Q: The target is a J domain-containing protein from Mycenaceae.

Target sequence: MFFTPTRPIKPLPTRPAQGYFVFPPSHQSSVDAQPTPTPQSTDEFLAEEKRRREAALDEAWAARRLRDEAARKRRQELEAAEVLKNEMAWVASGGILRDANYERDYVRTEALRKEIALLAHERVLTERWQKYESGWTALNTSNGVVRFADIPWPTTPRPDSDYDYVILQDLTVDRIRAFLLDPLEVRGSTVTKKERTRASLLRWHPDKMTGLISRVAPDEMKAVHEGVHQVILALQSLNS

Starting binder: GHIIKSKKMTVFFPPVPREKVSPEVLEKIEEHIREAIEVAKRKGSEEALEILEEWLNYLKTGRSEKVLSKLLAPDR

Here is the predicted structure of the unmutated complex.
């Protein structure tokens, strides 16, 4: 950001170069002229050399102009992003934006407030999904007894509950569907509903769950079976 | 004059020297900074309050080059 050009940019020549100097041989065109190897050959050589040099300068100036334009655009993008970041911090703090005349801009403030809320929601969905995936990685690499609470269920505790862990009653079809699909609405997601559904069916398929279920504490096995059944019902509803 | 270079303060200040800003715009900038002071009080942010009060003082008096030297650069 501290670079400033200290000298003028040299203008580029405007013409592209031709690529060769071979002339077709023409025996019939030699009637009035012997090959004059020195004056015409020297002039053509010098003209071609000058043309090559001018073409090289043209290319160099064009490349410099493109690079400078790209650098200017990149700097403008970084500056705009920093301004937006500061405006978001201001609005998140409860502030109201000002327009170019320093009058309160309620329209832009409300739009940014909604964007901040959307970003917060997207972070919750992203972090929730990352925790779910990490939980499966940890479970699949463990060897001990599995409790119901150790299983990364595709749901969350109800928001008005006294508990912060999943219980069997939290495994409803609607909540499981939302858990699996809501992260796909995060901007920049490349995962389709079909891909999410297929991957989930493979993960929760009873044939794949056999090893996990064999590790479940005997006193929780019925609850785990019922939880898995609810997940499968929710997944089947995504296929329909 | 001085052009404000603090990225955080760009929300409050135009990219022009203070002396080229009309009195009407200066008053609106002061109002905007006072709104930020009230937000900082509500959030209990002593650091933000200190910064904002110094900027408000600079805006009103034109002084505080020593206090604001970290955040301003001379106009070229």
């Amino acid at each position: 950001m501290f670079f400033t050009p200290t000298r003028p940019i040299k203008p580029l020549p405007t013409r592209p170069a031709q690529g060769y100097f071979v002339f077709p041989p023409s025996h019939q065109s030699s009637v009035d002229a012997q090959p004059t190897p020195t004056p015409q050959s020297t002039d053509e050589f010098l003209a071609e050399e000058k043309r090559r040099r001018e073409a090289a300068l043209d290319e160099a100036w064009a490349a410099r102009r493109l690079r400078d334009e790209a650098a200017r655009k990149r700097r403008q993008e970084l500056e705009a992003a920093e301004v937006l970041k500061n405006e978001m911090a201001w609005v998140a703090s409860g502030g109201i934006l000002r327009d170019a005349n320093y009058e309160r801009d309620y329209v832009r403030t409300e739009a940014l407030r909604k964007e901040i809320a959307l970003l917060a929601h997207e972070r919750v969905l992203t972090e929730r999904w990352q925790k779910y995936e990490s939980g499966w990685t940890a479970l699949n690499t463990s060897n001990g007894v599995v409790r119901f609470a150790d299983i990364p269920w595709p749901t969350t505790p109800r928001p008005d509950s006294d508990y912060d862990y999943v219980i069997l009653q939290d495994l409803t079809v609607d909540r499981i569907r939302a858990f699996l699909l809501d992260p796909l609405e995060v901007r920049g997601s490349t995962v389709t509903k079909k891909e999410r559904t297929r991957a989930s069916l493979l993960r929760w398929h009873p044939d794949k769950m056999t090893g996990l279920i064999s590790r479940v504490a005997p006193d929780e096995m019925k609850a785990v079976h019922e939880g898995v059944h609810q997940v499968i019902l929710a997944l089947q509803s995504l296929n329909s | 004059g001085h052009i404000i270079k603090s990225k955080k303060m760009t929300v409050f200040f135009p990219p022009v020297p203070r002396e080229k800003v009309s009195p009407e715009v200066l008053e609106k900038i002061e109002e905007h900074i006072r709104e930020a002071i009230e937000v900082a009080k509500r959030k209990g942010s002593e650091e933000a309050l200190e910064i904002l009060e110094e900027w408000l003082n600079y805006l009103k008096t034109g002084r505080s080059e020593k206090v604001l030297s970290k955040l301003l650069a001379p106009d070229r």

Every structure and outcome here is a computer prediction, with nothing measured in a lab.

What happens with F12W, in the binder's second strand?

A: Phe12 rests against the target's Trp90. With tryptophan there, the design is predicted to bind worse than the starting sequence. No reliable pose emerges, so it is only an inference that the larger ring fits poorly beside Trp90.

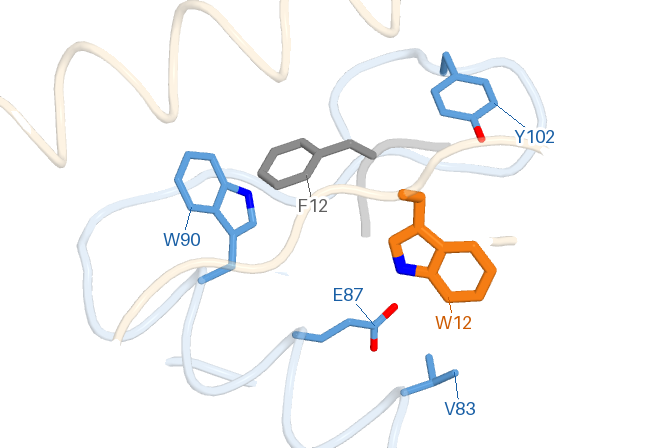
F12W, with the old side chain in gray, the new one in orange, and target residues Val83, Glu87, Trp90 and Tyr102 in blue. These views use one predicted model apiece and draw its polar contacts as dashes; the discussion ignores those that don't recur across predictions.

Q: What about E35M, in the binder's first helix?

A: Glu35 lies against the target's Trp90 and forms salt bridges with its Arg98 and Arg104. Predicted binding is far weaker, and the binder cannot be placed with confidence. Methionine could still offer a nonpolar surface, but it cannot pair with arginines, which suggests that the charge matters.

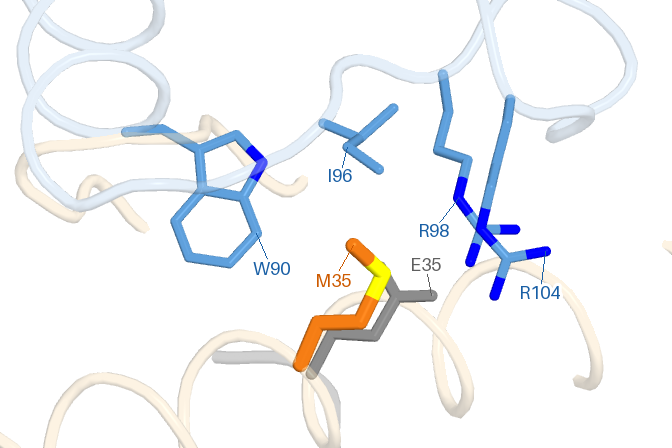
E35M beside target residues Trp90, Ile96, Arg98 and Arg104.

Q: And P14W, in the loop after the second strand?

A: Pro14 touches the target's Tyr102. This design is predicted to bind better and becomes the parent sequence, the one that further replacements are made in and compared with. Trp14 keeps the Tyr102 contact and adds a backbone hydrogen bond to it, which may explain the gain. The pose also shifts: binder Ile3 and Phe12 now meet the target's Asn86 in place of Lys7 and Val11, and binder Lys5 approaches the target's Lys85.

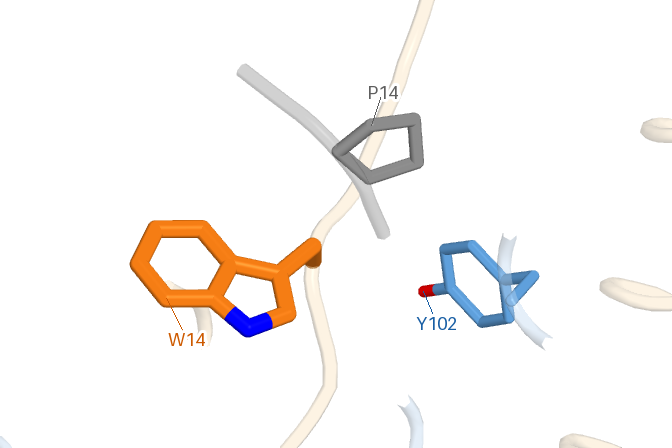
P14W next to the target's Tyr102.

Q: How does K43N, in the first helix, compare?

A: Lys43 sits against the target's Ser93. The design scores below the parent sequence. Asn43 only grazes Ser93, so lysine's longer reach is probably useful here.

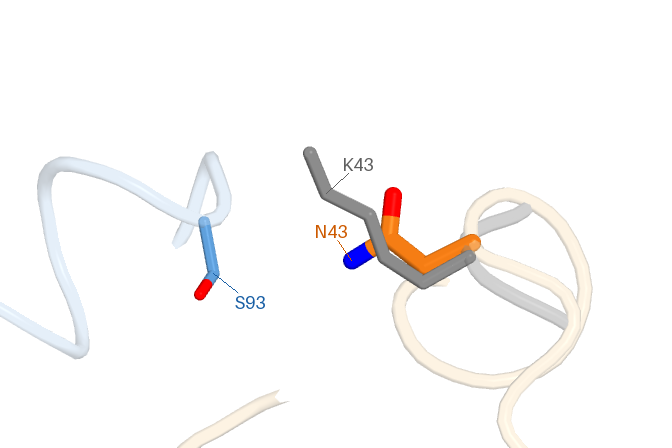
K43N with the target's Ser93.

Q: What does V39N do, one turn back along that helix?

A: Val39 contacts the target's Trp90 and Ser93. The replacement is predicted to destabilize the complex greatly, and no dependable pose is found. A polar amide is likely a poor substitute for valine's methyl groups against an indole ring.

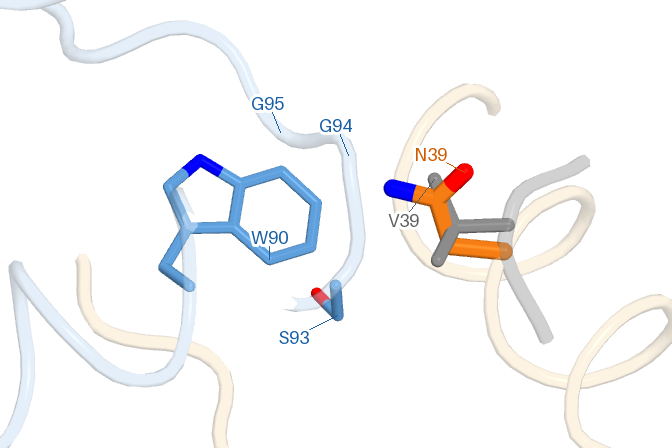
V39N among target residues Trp90, Ser93, Gly94 and Gly95.

Q: And I3N, in the first strand?

A: Ile3 leans on the target's Asn86. The design is predicted to bind much more weakly. Asn3 keeps that contact and even adds a hydrogen bond to Asn86, so the contacts do not explain the drop. One possibility is that asparagine supports the binder's strand poorly.

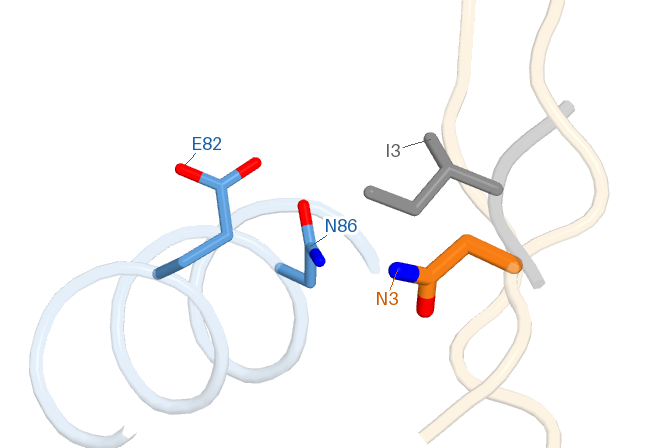
I3N near the target's Glu82 and Asn86.

Q: What comes of H32Y, in the first helix?

A: His32 nestles among the target's Trp90, Arg98 and Tyr102. Predicted binding is about the same, and the parent sequence keeps histidine. Tyr32 holds those contacts and adds a hydrogen bond to Trp90. Either polar aromatic ring seems able to fill this space, with no evident benefit from the extra bond.

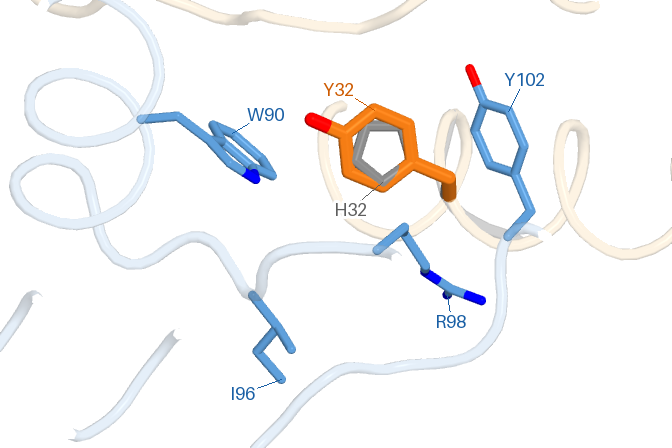
H32Y with target residues Trp90, Ile96, Arg98 and Tyr102.

Q: How about T61S, in the second helix?

A: Thr61 has no consistent contact with the target. The design scores far below the parent sequence and has no trustworthy pose. Interface contacts cannot account for this, though threonine might help maintain the binder's own fold.

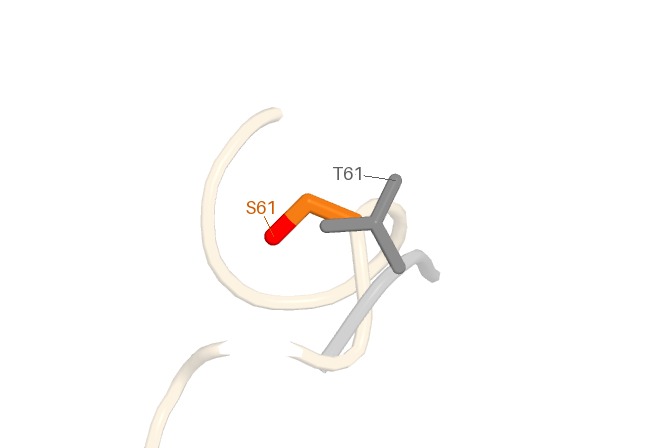
T61S, with no target residue near enough to show.

Q: Back in the first strand, what does I3K do?

A: Ile3, as before, touches the target's Asn86. Predicted binding is essentially unchanged, so the replacement is not kept. The pose shifts, and Lys3 forms a salt bridge with the target's Glu82 instead. The new charge pair may roughly offset the lost packing.

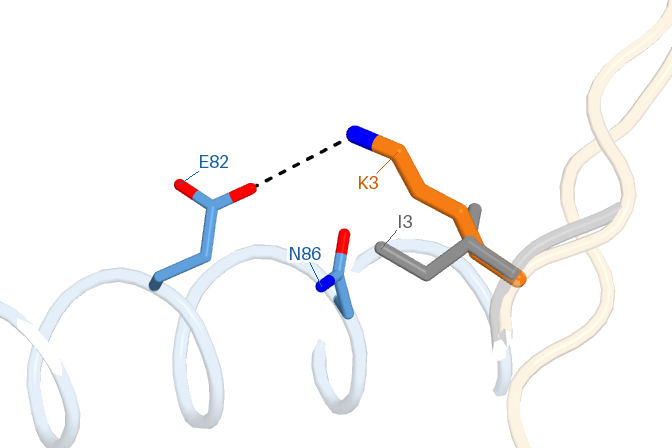
I3K alongside the target's Glu82 and Asn86.

Q: And F13H, in the second strand?

A: Phe13 only brushes the target's Tyr102. With histidine, the design is predicted to bind far worse, and its placement becomes uncertain. So faint a contact hardly explains that. Perhaps the nonpolar ring steadies the binder around Phe12 and Trp14.

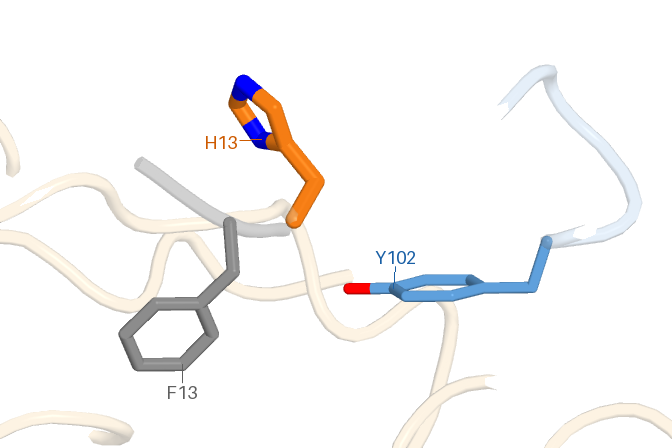
F13H near the target's Tyr102.

Q: What is the effect of K28V, in the first helix?

A: Lys28 lies along the target's Tyr102 and Glu103, making a salt bridge with the latter. Predicted binding is much weaker, with no convincing pose. Valine is short and uncharged, so it presumably supplies neither the reach nor the ion pair.

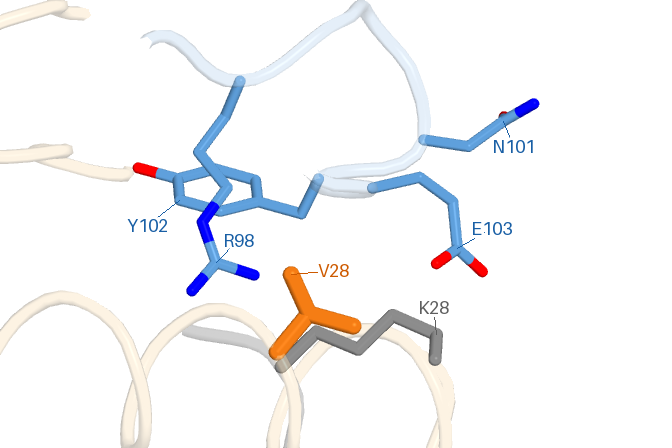
K28V with target residues Arg98, Asn101, Tyr102 and Glu103.

Q: What about I3V?

A: Ile3 still rests on the target's Asn86. This design is predicted to bind far more tightly and becomes the parent sequence, now carrying P14W and I3V. Val3 keeps the Asn86 contact, and the new interactions appear elsewhere: binder Trp14 now touches the target's Glu87 and Leu97 and hydrogen bonds to Glu87. Valine suits a strand as isoleucine does but is smaller, which may let the binder settle with Trp14 more fully engaged.

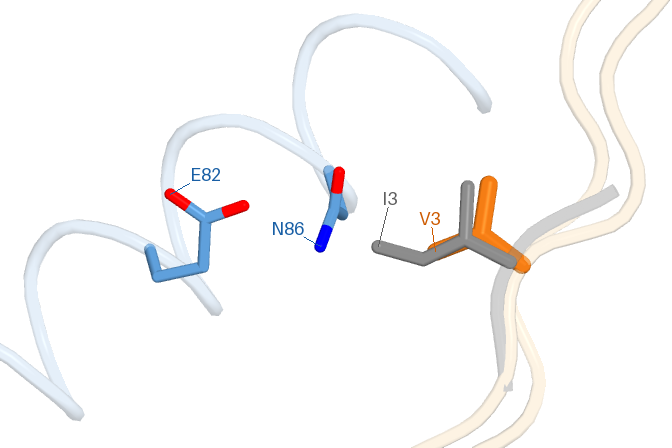
I3V beside the target's Glu82 and Asn86.

Q: How does E31Q, in the first helix, fare?

A: Glu31 forms salt bridges with the target's Arg98 and Arg104. The replacement is predicted to destabilize the complex. Gln31 scarcely reaches either arginine, and binder Trp14 loses its hold on the target's Glu87 and Leu97. Since glutamine is close to glutamate in size, the missing charge is the likely cause.

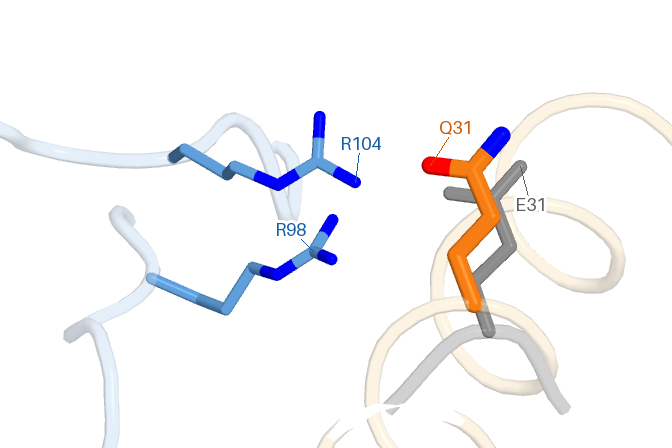
E31Q with the target's Arg98 and Arg104.

Q: And K60E, in the second helix?

A: Lys60 makes no lasting contact with the target. The design is predicted to bind far more weakly. Glu60 makes none either, but contacts change elsewhere. Binder Lys5 gains a salt bridge with the target's Glu82, while binder Thr10 leaves the target's Ala89 and Ser93, and Trp14 loses its hydrogen bond to the target's Glu87. How the charge reversal acts at a distance is unclear.

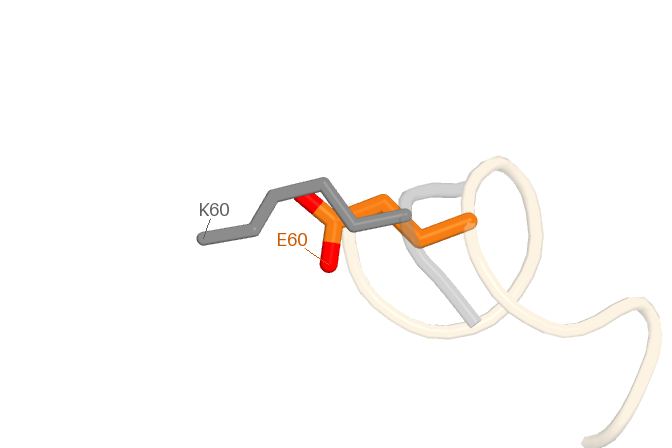
K60E, with no target residue close enough to draw.

Q: What happens with W14P, which restores the loop's starting residue?

A: Trp14 contacts the target's Glu87, Leu97, Arg98 and Tyr102, with a hydrogen bond to Glu87 and a backbone one to Tyr102. The design scores far below the parent sequence. Pro14 touches only Tyr102, the pose shifts, and binder Val3 comes away from the target's Asn86. Proline has neither a broad ring nor an NH to donate, so it probably cannot anchor this loop as tryptophan does.

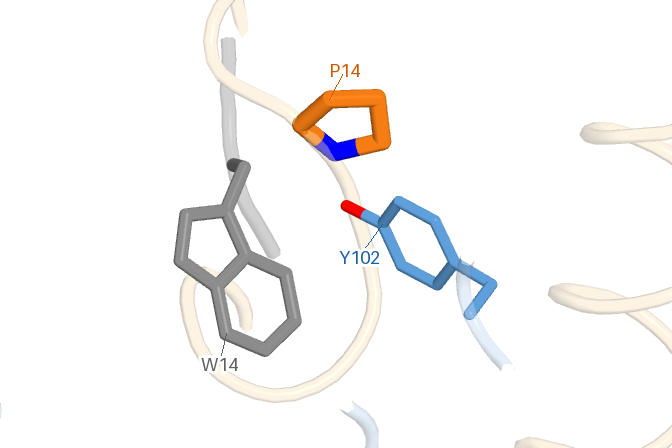
W14P beside the target's Tyr102.

Q: What does V39N do in the current parent sequence?

A: Val39 again sits against the target's Trp90 and Ser93. Predicted binding is far weaker here too, and no reliable pose results. The same outcome in both backgrounds supports the idea that this spot needs a nonpolar side chain.

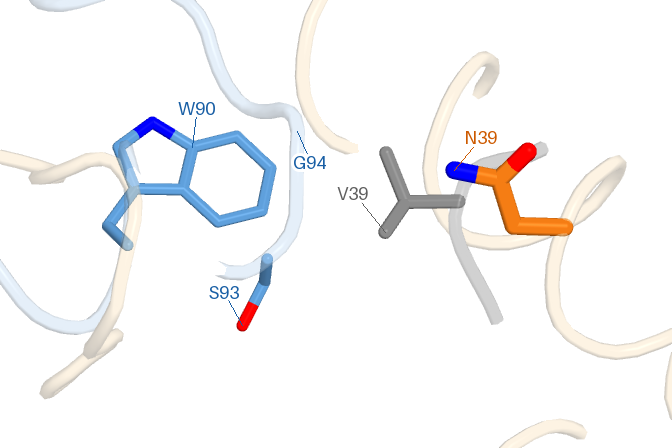
V39N near target residues Trp90, Ser93 and Gly94.

Q: How about W14E?

A: Trp14 spans the target's Glu87, Leu97, Arg98 and Tyr102. With glutamate, the design is predicted to bind much worse and cannot be confidently positioned. As with proline, losing the indole's broad surface is a likely reason, and the target's Glu87 may also repel the new charge.

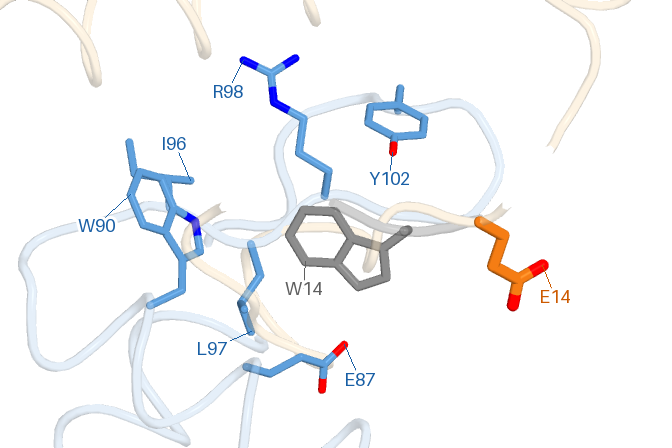
W14E among target residues Glu87, Trp90, Ile96, Leu97, Arg98 and Tyr102.

Q: And A36M, in the first helix?

A: Ala36 lies against the target's Trp90. The replacement is predicted to destabilize the complex severely. Met36 still touches Trp90, but the pose shifts. Binder Thr10 and Trp14 lose their hydrogen bonds to the target's Ser93 and Glu87, respectively, and binder Phe12 parts from the target's Val83. The longer side chain probably pushes the surfaces out of register.

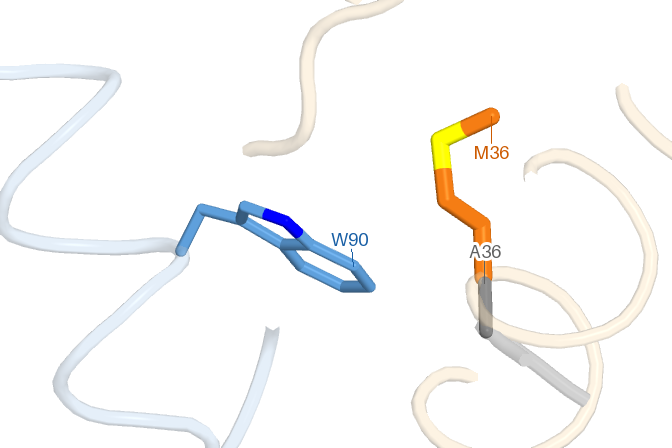
A36M next to the target's Trp90.

Q: Which design comes out best overall?

A: The one carrying I3V and P14W, which is predicted to bind far better than the starting binder and has a confidently modelled interface.

Its sequence: GHVIKSKKMTVFFWPVPREKVSPEVLEKIEEHIREAIEVAKRKGSEEALEILEEWLNYLKTGRSEKVLSKLLAPDR

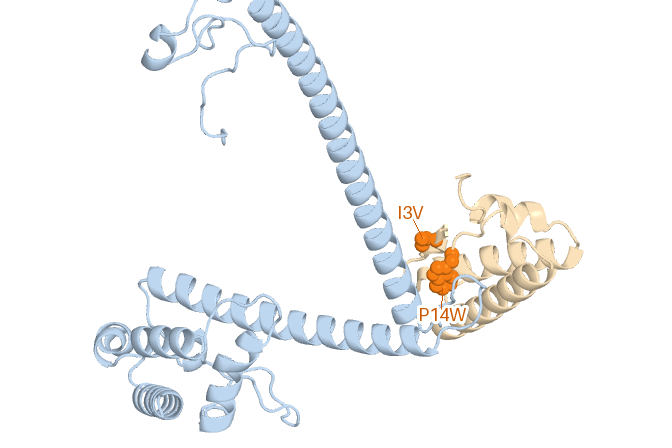
The whole final complex, with the target in pale blue, the binder in pale orange, and the side chains from I3V and P14W as orange spheres.

Q: What does this target want from a binder?

A: The predictions favor a close, largely nonpolar fit around the target's Trp90, supplied by binder Phe12, a small Ala36 and Val39, with histidine or tyrosine at position 32. They favor tryptophan at binder position 14, reaching from the target's Glu87 to its Tyr102, together with valine at position 3 against the target's Asn86.

They also favor matched charges along the first helix: binder Glu31 and Glu35 for the target's Arg98 and Arg104, and binder Lys28 for its Glu103. At position 43, lysine is preferred to the shorter asparagine beside the target's Ser93.

In the binder, the predictions argue against extra bulk at 12 or 36, asparagine at 3 or 39, proline or glutamate at 14, and removing the charges at 28, 31 or 35. They also favor keeping Phe13, Lys60 and Thr61, where the replacements tried sharply weaken predicted binding even though these residues have little or no contact with the target.